A nanobody against the Clp protease adaptor ClpS

The starting design is a 116-residue nanobody (VHH) set against a mostly helical surface of its target, the ATP-dependent Clp protease adaptor ClpS from Bacteroidota. All structures and binding outcomes here are predicted by computer, not measured.

Target sequence, possibly one domain of the protein: MKEKSKVHESIDSGKNKIWSLTLYNDDIHTFDYVIKALIEVCGHDFVQAEQCAFITHYKGRCQVRTGEREDLKPMKERLVVKELKAIIE

Starting design: QVQLQESGGGLVQAGGSLRLSCVASGRSLEDSSDVWFRQAPGKERKFVAAIYSRRTLYAESVKGRFTISRDNAKNTVHLQMNSLKPEDTAVYYCHSYDRTTKRKYWGKGTQVTVSS

Predicted complex (target, then binder):
Amino acid sequence: MKEKSKVHESIDSGKNKIWSLTLYNDDIHTFDYVIKALIEVCGHDFVQAEQCAFITHYKGRCQVRTGEREDLKPMKERLVVKELKAIIE
Amino acid sequence: QVQLQESGGGLVQAGGSLRLSCVASGRSLEDSSDVWFRQAPGKERKFVAAIYSRRTLYAESVKGRFTISRDNAKNTVHLQMNSLKPEDTAVYYCHSYDRTTKRKYWGKGTQVTVSS
């Protein structure tokens, strides 16, 4: 995968923007729950999902995907349906 | 070049069992992260089970009934499905991520139909 999609020039002058889908920690869901959600929704493999779940728990948040906002929106919505805190930023 | 081939699907009565297999051909995938997904008609593809090395994860709806395993000698991942329910009816897909080459592979799917 290209780690970042080609970014269309934003309305902020002089800078291209790559959107990020970020998962934020909660105190409710288990590591396994988060890992399964990342595999299912974001296309992570097992090891990638484990690492992101760890980072989210211990550092408070983890970028789980980058790309076009329209590609990230359905992923965010599916994570929100699973009661996870996800933001496109 | 690498191809994944699922087999073992079919029609079974509720309470029955099936064993799905996913064979990788072309080259060995010994350092792989493998997942079974399933997709019912008109629904999103859902996680069923994953395995990497000796670690496994299961969807809550299948925990205790399904077992994922890997036979590295045969380059094959299995999904043993017991106590099947009509709700398990779906096309089952295997997915493999080769952690050495960073390549992802999908099988074409195998239909599982559980009649009541």

Numbering runs sequentially along each chain, not by an antibody scheme. The binder's CDR2 gathers Ala50, Tyr52, Arg55 and Leu57 around target Phe46, while CDR1 Val35 and framework Phe37 and Phe47 rest against target Ile39. Around this hydrophobic patch, binder Arg55, Arg99 and Glu44 form salt bridges with target Glu50, Asp45 and Arg78, respectively. Each design below is made from, and compared with, the best one so far, called the reference.

How does the starting design respond to Y52A, R55K and T56D? Computed binding goes down sharply. In CDR2, Tyr52 lies against target Phe46 and Val47, Arg55 pairs with target Glu50, and Thr56 grazes target Phe46. The mutant cannot be placed reliably, so its contacts are unknown, but losing the aromatic ring is a plausible cost.

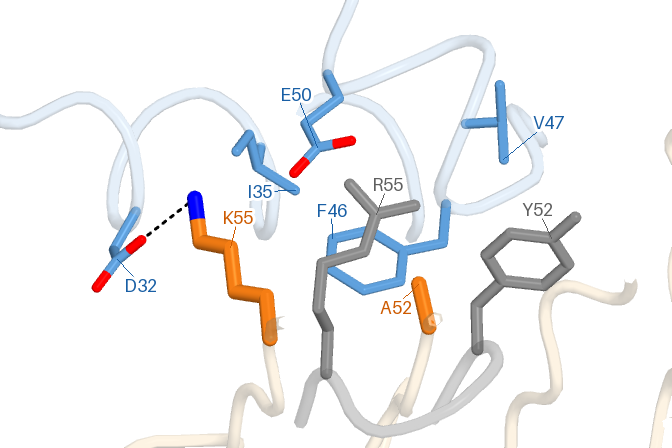
R55K and Y52A near target Phe46, Val47 and Glu50, with old side chains gray, new ones orange and target residues blue. Each close-up shows one of several predicted models, with close polar atoms joined by dashes; the text goes by what most predictions agree on, which may be fewer bonds.

What follows from S33K, R55H and A59E? This design comes out far behind in the prediction, with no dependable structure. Ser33 in CDR1 touches target Asp45 and hydrogen-bonds to the backbone of target Phe46, where lysine may be too long. Histidine probably cannot keep binder Arg55's salt bridge, while binder Ala59 has little contact to lose.

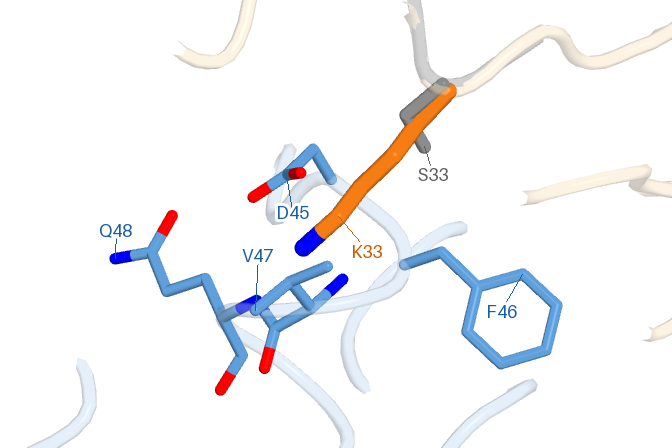
S33K laid onto the earlier pose, near target Asp45 and Phe46.

What do R55Q and Y58L do in CDR2? The modelled interaction gets much weaker, and the binder's placement is uncertain. Binder Tyr58 hydrogen-bonds to target Lys36 through its backbone, which leucine could also do. Neutral glutamine cannot form a salt bridge with target Glu50, though either mutation might be responsible.

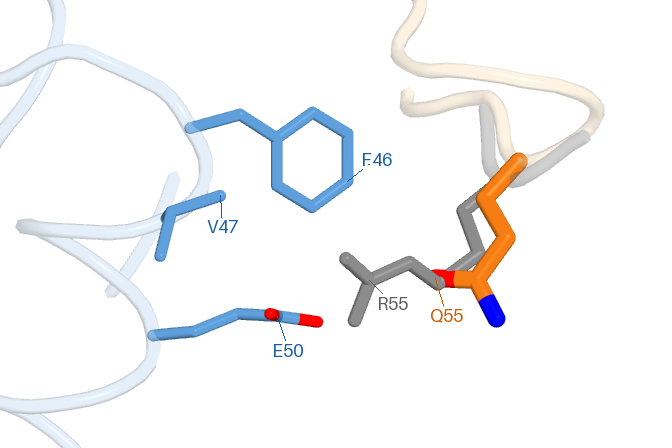
R55Q laid onto the earlier pose, near target Phe46 and Glu50.

Where does a design with A50V and R103E land? It comes out far ahead in the prediction and becomes the reference, with both mutations carried forward. In CDR2, Ala50 touches only target Phe46, whereas Val50 reaches target Ile39 too. Its extra methyl groups plausibly fill a gap between these nonpolar side chains. CDR3 position 103 makes no lasting target contact before or after, but its charge reversal could still contribute.

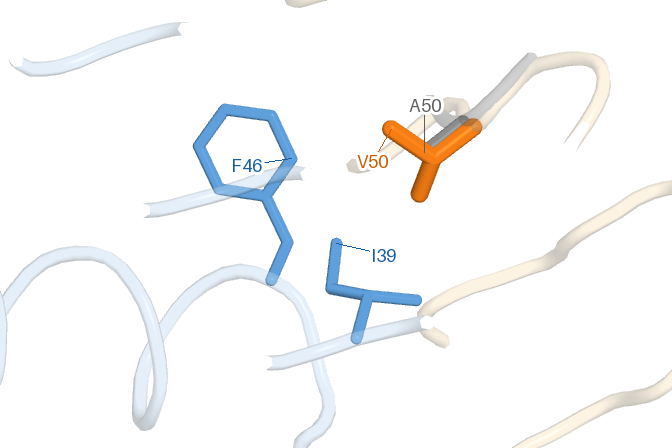
A50V with target Ile39 and Phe46.

How do Y52F, L57K and Y58D compare with this reference? Computed binding falls steeply, and no trustworthy complex emerges. Leu57 in CDR2 nestles among target Asp32, Ile35, Lys36 and Phe46. Lysine would bring a positive charge beside both hydrophobic side chains and another lysine, a likely penalty that cannot be separated from the two tyrosine replacements.

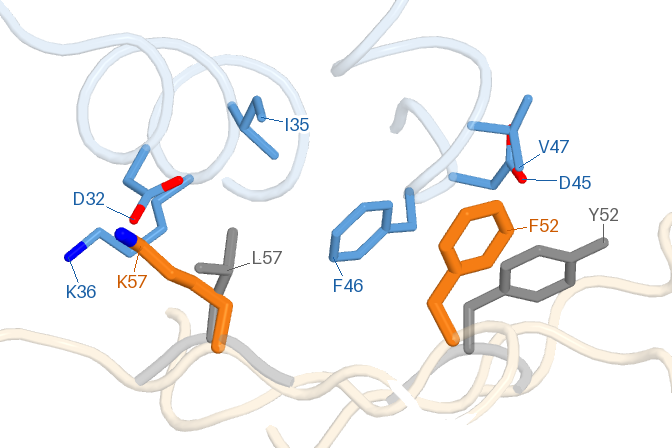
L57K and Y52F laid onto the earlier pose, near target Ile35, Lys36, Phe46 and Val47.

What is the effect of S33G with Y58V? The modelled interaction weakens greatly, leaving the arrangement unresolved. Glycine removes the serine hydroxyl that bonds to the backbone of target Phe46 and may loosen CDR1. Valine could also shift the CDR2 backbone where it meets target Lys36.

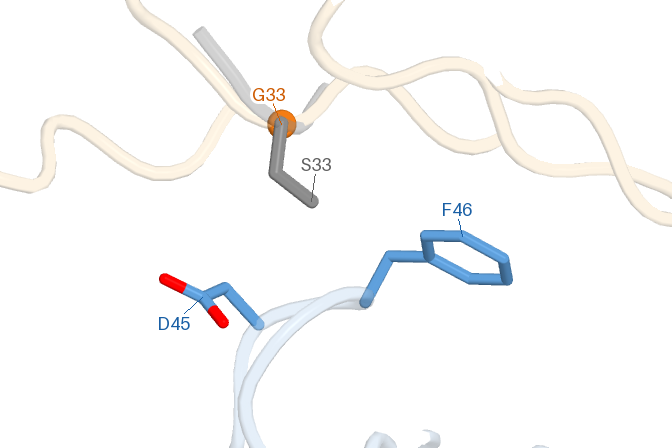
S33G with target Asp45 and Phe46.

What happens when CDR1 takes S33A and V35F? The design falls far behind in the prediction and has no reliable fit. Alanine is close to serine in size but lacks its hydrogen-bonding hydroxyl. Phenylalanine is hydrophobic like valine, yet may be too bulky for the space against target Ile39.

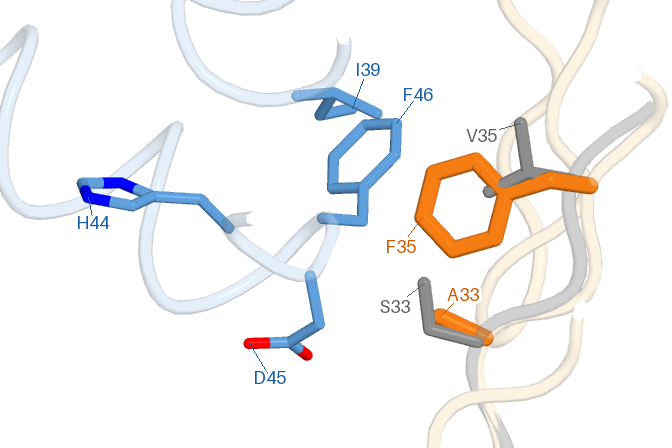
S33A and V35F laid onto the earlier pose, near target Ile39, Asp45 and Phe46.

How does the pairing of V35L and R99L fare? Computed binding drops a long way, with the new contacts undetermined. Arg99 in CDR3 pairs with target Asp45 and leans on target Val47, and leucine can supply only the nonpolar part of that. At binder position 35, leucine may crowd target Ile39.

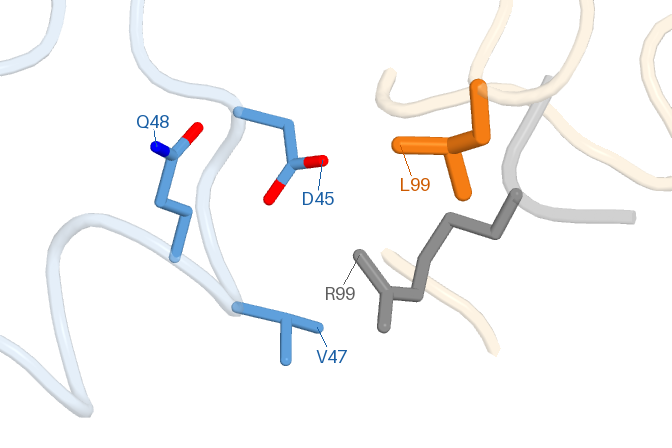
R99L with target Asp45, Val47 and Gln48.

What about S33Q together with R99M? The result is a much weaker modelled interaction without a settled geometry. Both original residues contact target Asp45. Methionine has much of arginine's length but no charge, and glutamine, though polar, probably overshoots the hydrogen bond that serine makes to the target backbone.

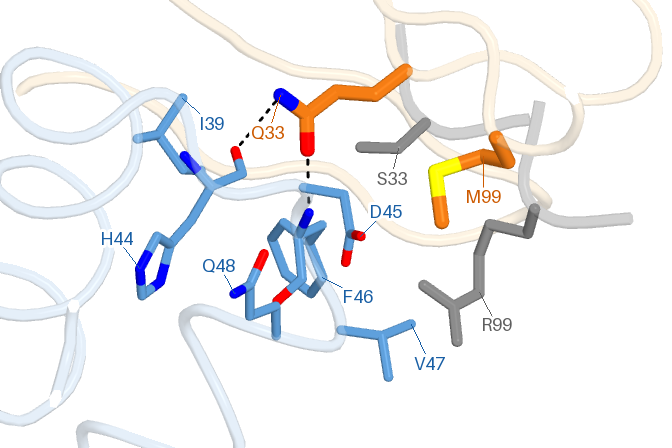
S33Q and R99M near target Asp45, Phe46 and Val47.

Which way do V50A, Y52S and R99L move computed binding? It goes down by a large margin. Binder Ala50 and Ser52 still touch target Phe46 but lose target Ile39 and Val47, respectively. Binder Leu99 stays against target Val47 without the salt bridge to target Asp45. Elsewhere, binder Ser33 slips off that aspartate, and hydrogen bonds from binder Arg45 to target Arg78 and binder Lys104 to target Gly43 disappear. A new salt bridge from binder Arg55 to target Asp32 apparently cannot compensate.

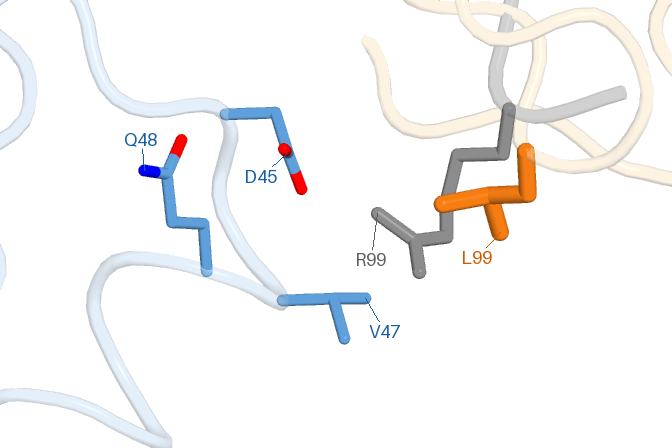
R99L beside target Asp45, Val47 and Gln48.

What comes of combining L57K and R99H? This design trails the reference badly in the prediction, and its orientation is unclear. Lysine again puts charge where leucine meets target Ile35 and Phe46. Histidine, shorter than arginine and mostly neutral, is probably a poor partner for target Asp45.

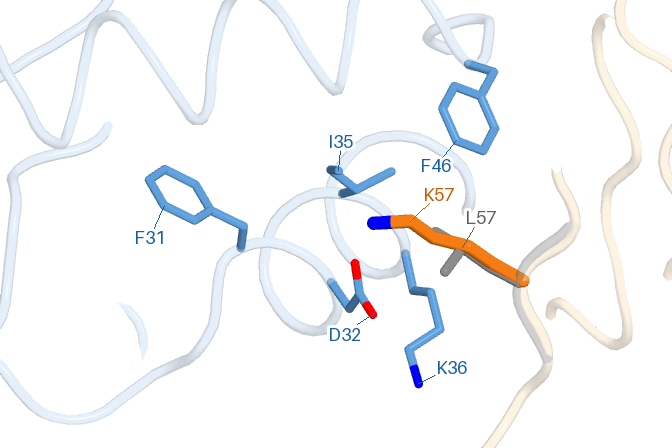
L57K laid onto the earlier pose, near target Ile35, Lys36 and Phe46.

How does the binder do with V50E, Y52V and R99K? Its modelled interaction gets far weaker, with no credible placement. Glutamate would bury a charge against target Ile39 and Phe46, and valine offers less surface than binder Tyr52. Lysine keeps the positive charge at binder position 99, but its own effect cannot be read in this company.

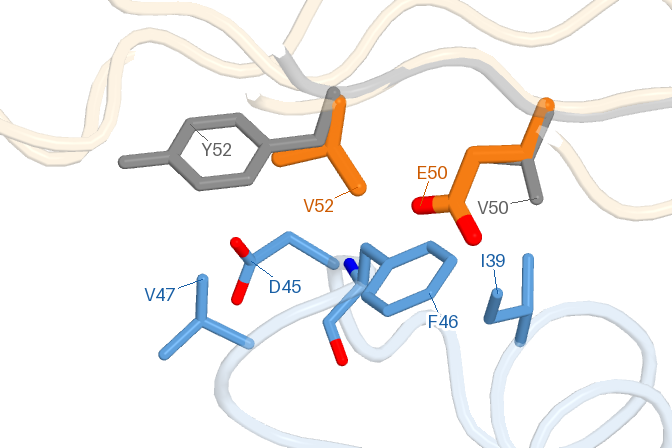
V50E and Y52V laid onto the earlier pose, near target Ile39, Phe46 and Val47.

What results from S28T, Y97K and K104E? Computed binding goes up, and this design becomes the reference with all three mutations. In CDR3, Lys97 keeps tyrosine's contact with target Asp45 and adds a hydrogen bond to the backbone of target Gly43. Binder Lys104 makes such a bond beforehand, whereas Glu104 only brushes that glycine. The bond thus changes hands, and a positive charge near target Asp45 may help. CDR1 position 28 has no persistent target contact in either form, and no single mutation can be credited.

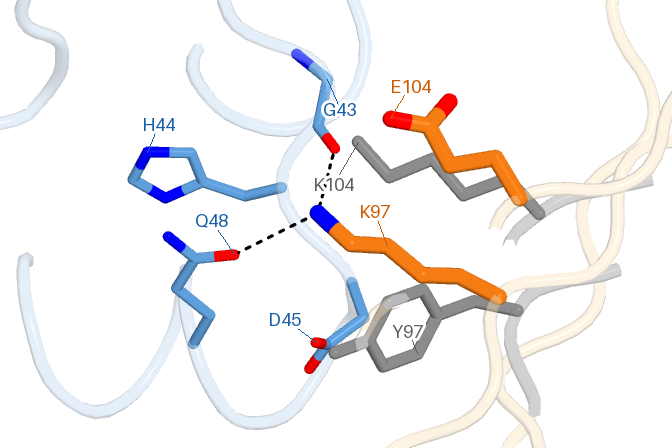
Y97K and K104E near target Gly43, His44 and Asp45.

Where do S33D, R55L and L57M leave the design? They put it far behind in the prediction, without a well-defined complex. Aspartate at binder position 33 may repel target Asp45, and leucine cannot pair with target Glu50. Flexible methionine may also fit less snugly than binder Leu57.

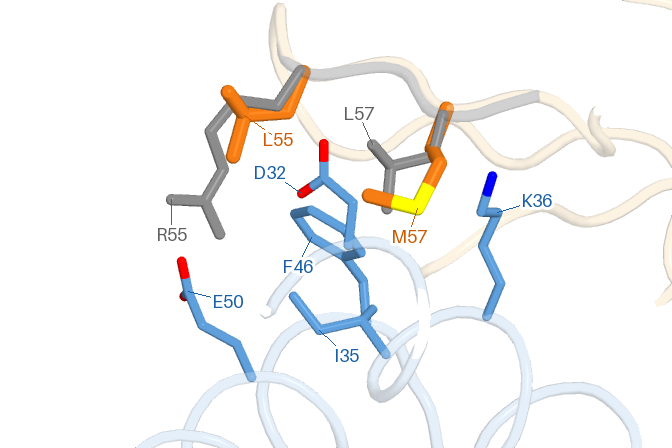
L57M and R55L laid onto the earlier pose, near target Ile35, Phe46 and Glu50.

What changes with V35R and R55G? The modelled interaction becomes much weaker, and the structure is too uncertain to read. Arginine would press a long, charged side chain against hydrophobic target Ile39. Glycine gives up the side chain that reaches target Phe46 and Glu50, so both mutations could hurt.

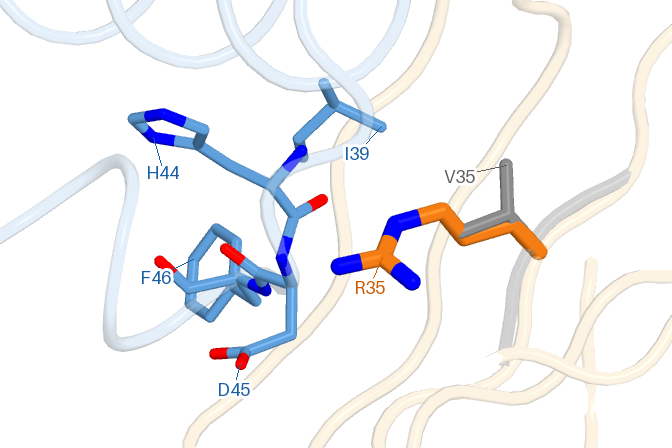
V35R laid onto the earlier pose, near target Ile39 and Phe46.

How do V35W and K97Y work out? There is a large drop in computed binding and no convincing docked position. Restoring tyrosine presumably forfeits binder Lys97's bond to target Gly43. Since earlier references accommodate that tyrosine, suspicion falls more on the bulk of tryptophan beside target Ile39.

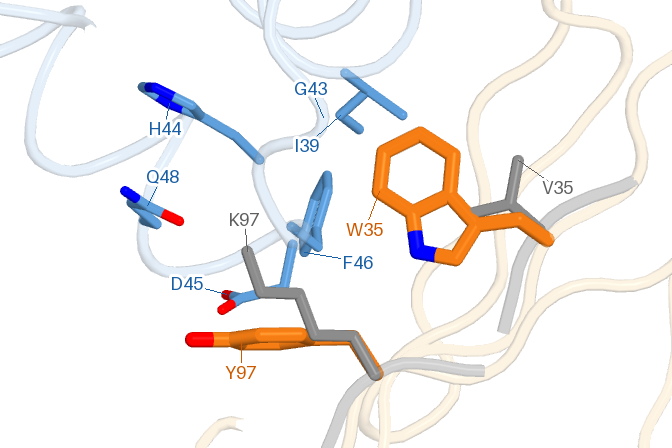
K97Y and V35W laid onto the earlier pose, near target Ile39, Gly43 and Asp45.

What does the prediction make of S33R, A59G and R99S? The design comes out a long way behind, its contacts unresolved. Serine cannot replace binder Arg99's salt bridge with target Asp45, and an arginine at binder position 33 may lack room to take over. Glycine may add flexibility to CDR2 near target Lys36.

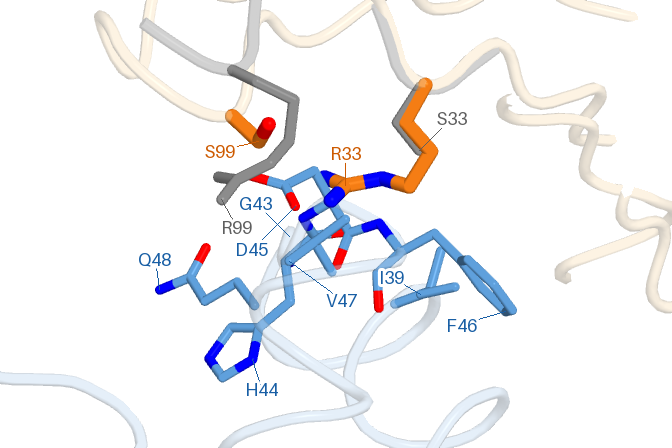
S33R and R99S laid onto the earlier pose, near target Asp45, Phe46 and Val47.

How does a design carrying S33A, L57F and R99Y compare? Its computed binding is much lower, and it cannot be positioned with confidence. The mutations remove the hydroxyl that bonds to the backbone of target Phe46 and the charge that pairs with target Asp45. Phenylalanine may also overfill the niche that binder Leu57 occupies.

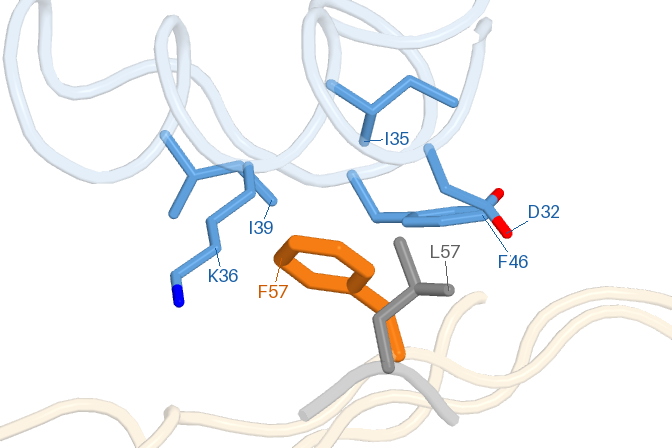
L57F near target Asp32, Ile35, Lys36 and Phe46.

What happens with Y52F and L57I? The modelled interaction gets far weaker, with no secure placement. Phenylalanine keeps the ring that meets target Phe46 and Val47, and isoleucine remains hydrophobic, so the reference's contacts do not readily explain so large a loss. The tyrosine hydroxyl, leucine's exact shape or both may matter.

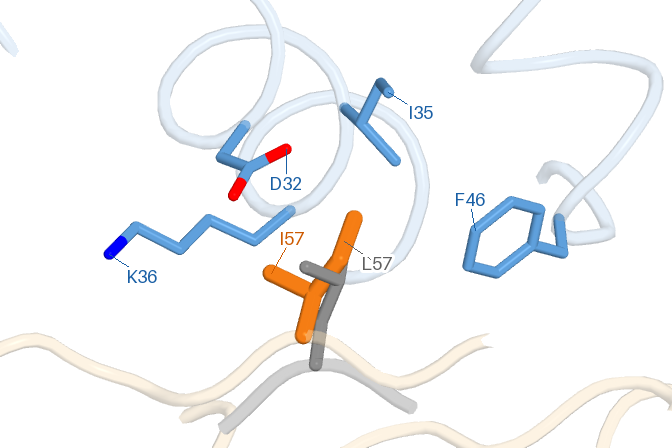
L57I near target Asp32, Ile35, Lys36 and Phe46.

The best design overall carries S28T, A50V, Y97K, R103E and K104E. It comes out far ahead of the start in the prediction, with a confidently modelled interface.

Final design: QVQLQESGGGLVQAGGSLRLSCVASGRTLEDSSDVWFRQAPGKERKFVAVIYSRRTLYAESVKGRFTISRDNAKNTVHLQMNSLKPEDTAVYYCHSKDRTTKEEYWGKGTQVTVSS

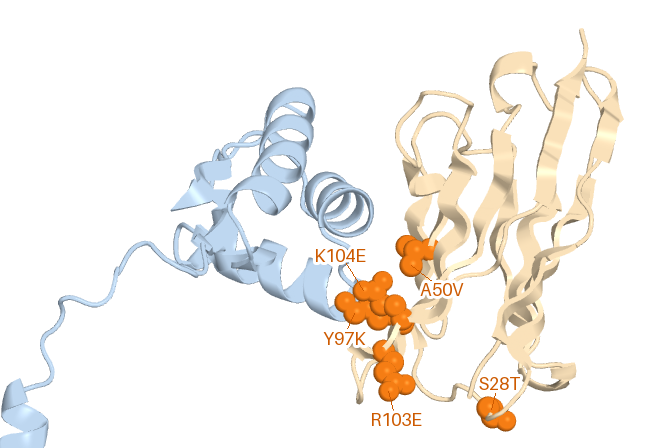
The whole final complex, with the target pale blue, the binder pale orange and side chains that differ from the start as orange spheres.

The predictions favor a binder that covers target Ile39 and Phe46 with closely fitted, largely nonpolar side chains: Val35, Phe47, Val50, Tyr52 and Leu57. Beside target Gly43 and Asp45, they favor the small hydroxyl of binder Ser33 and the long, positive Lys97 and Arg99. Salt bridges from binder Arg55 to target Glu50 and binder Glu44 to target Arg78 flank this core.

They disfavor charged residues at binder positions 35, 50 and 57, anything larger than valine at 35, and the loss of Ser33, Tyr52, Arg55 or Arg99. Even conservative swaps at binder positions 52 and 57 are costly together. Because every design changes several residues at once, these preferences for individual positions remain inferences.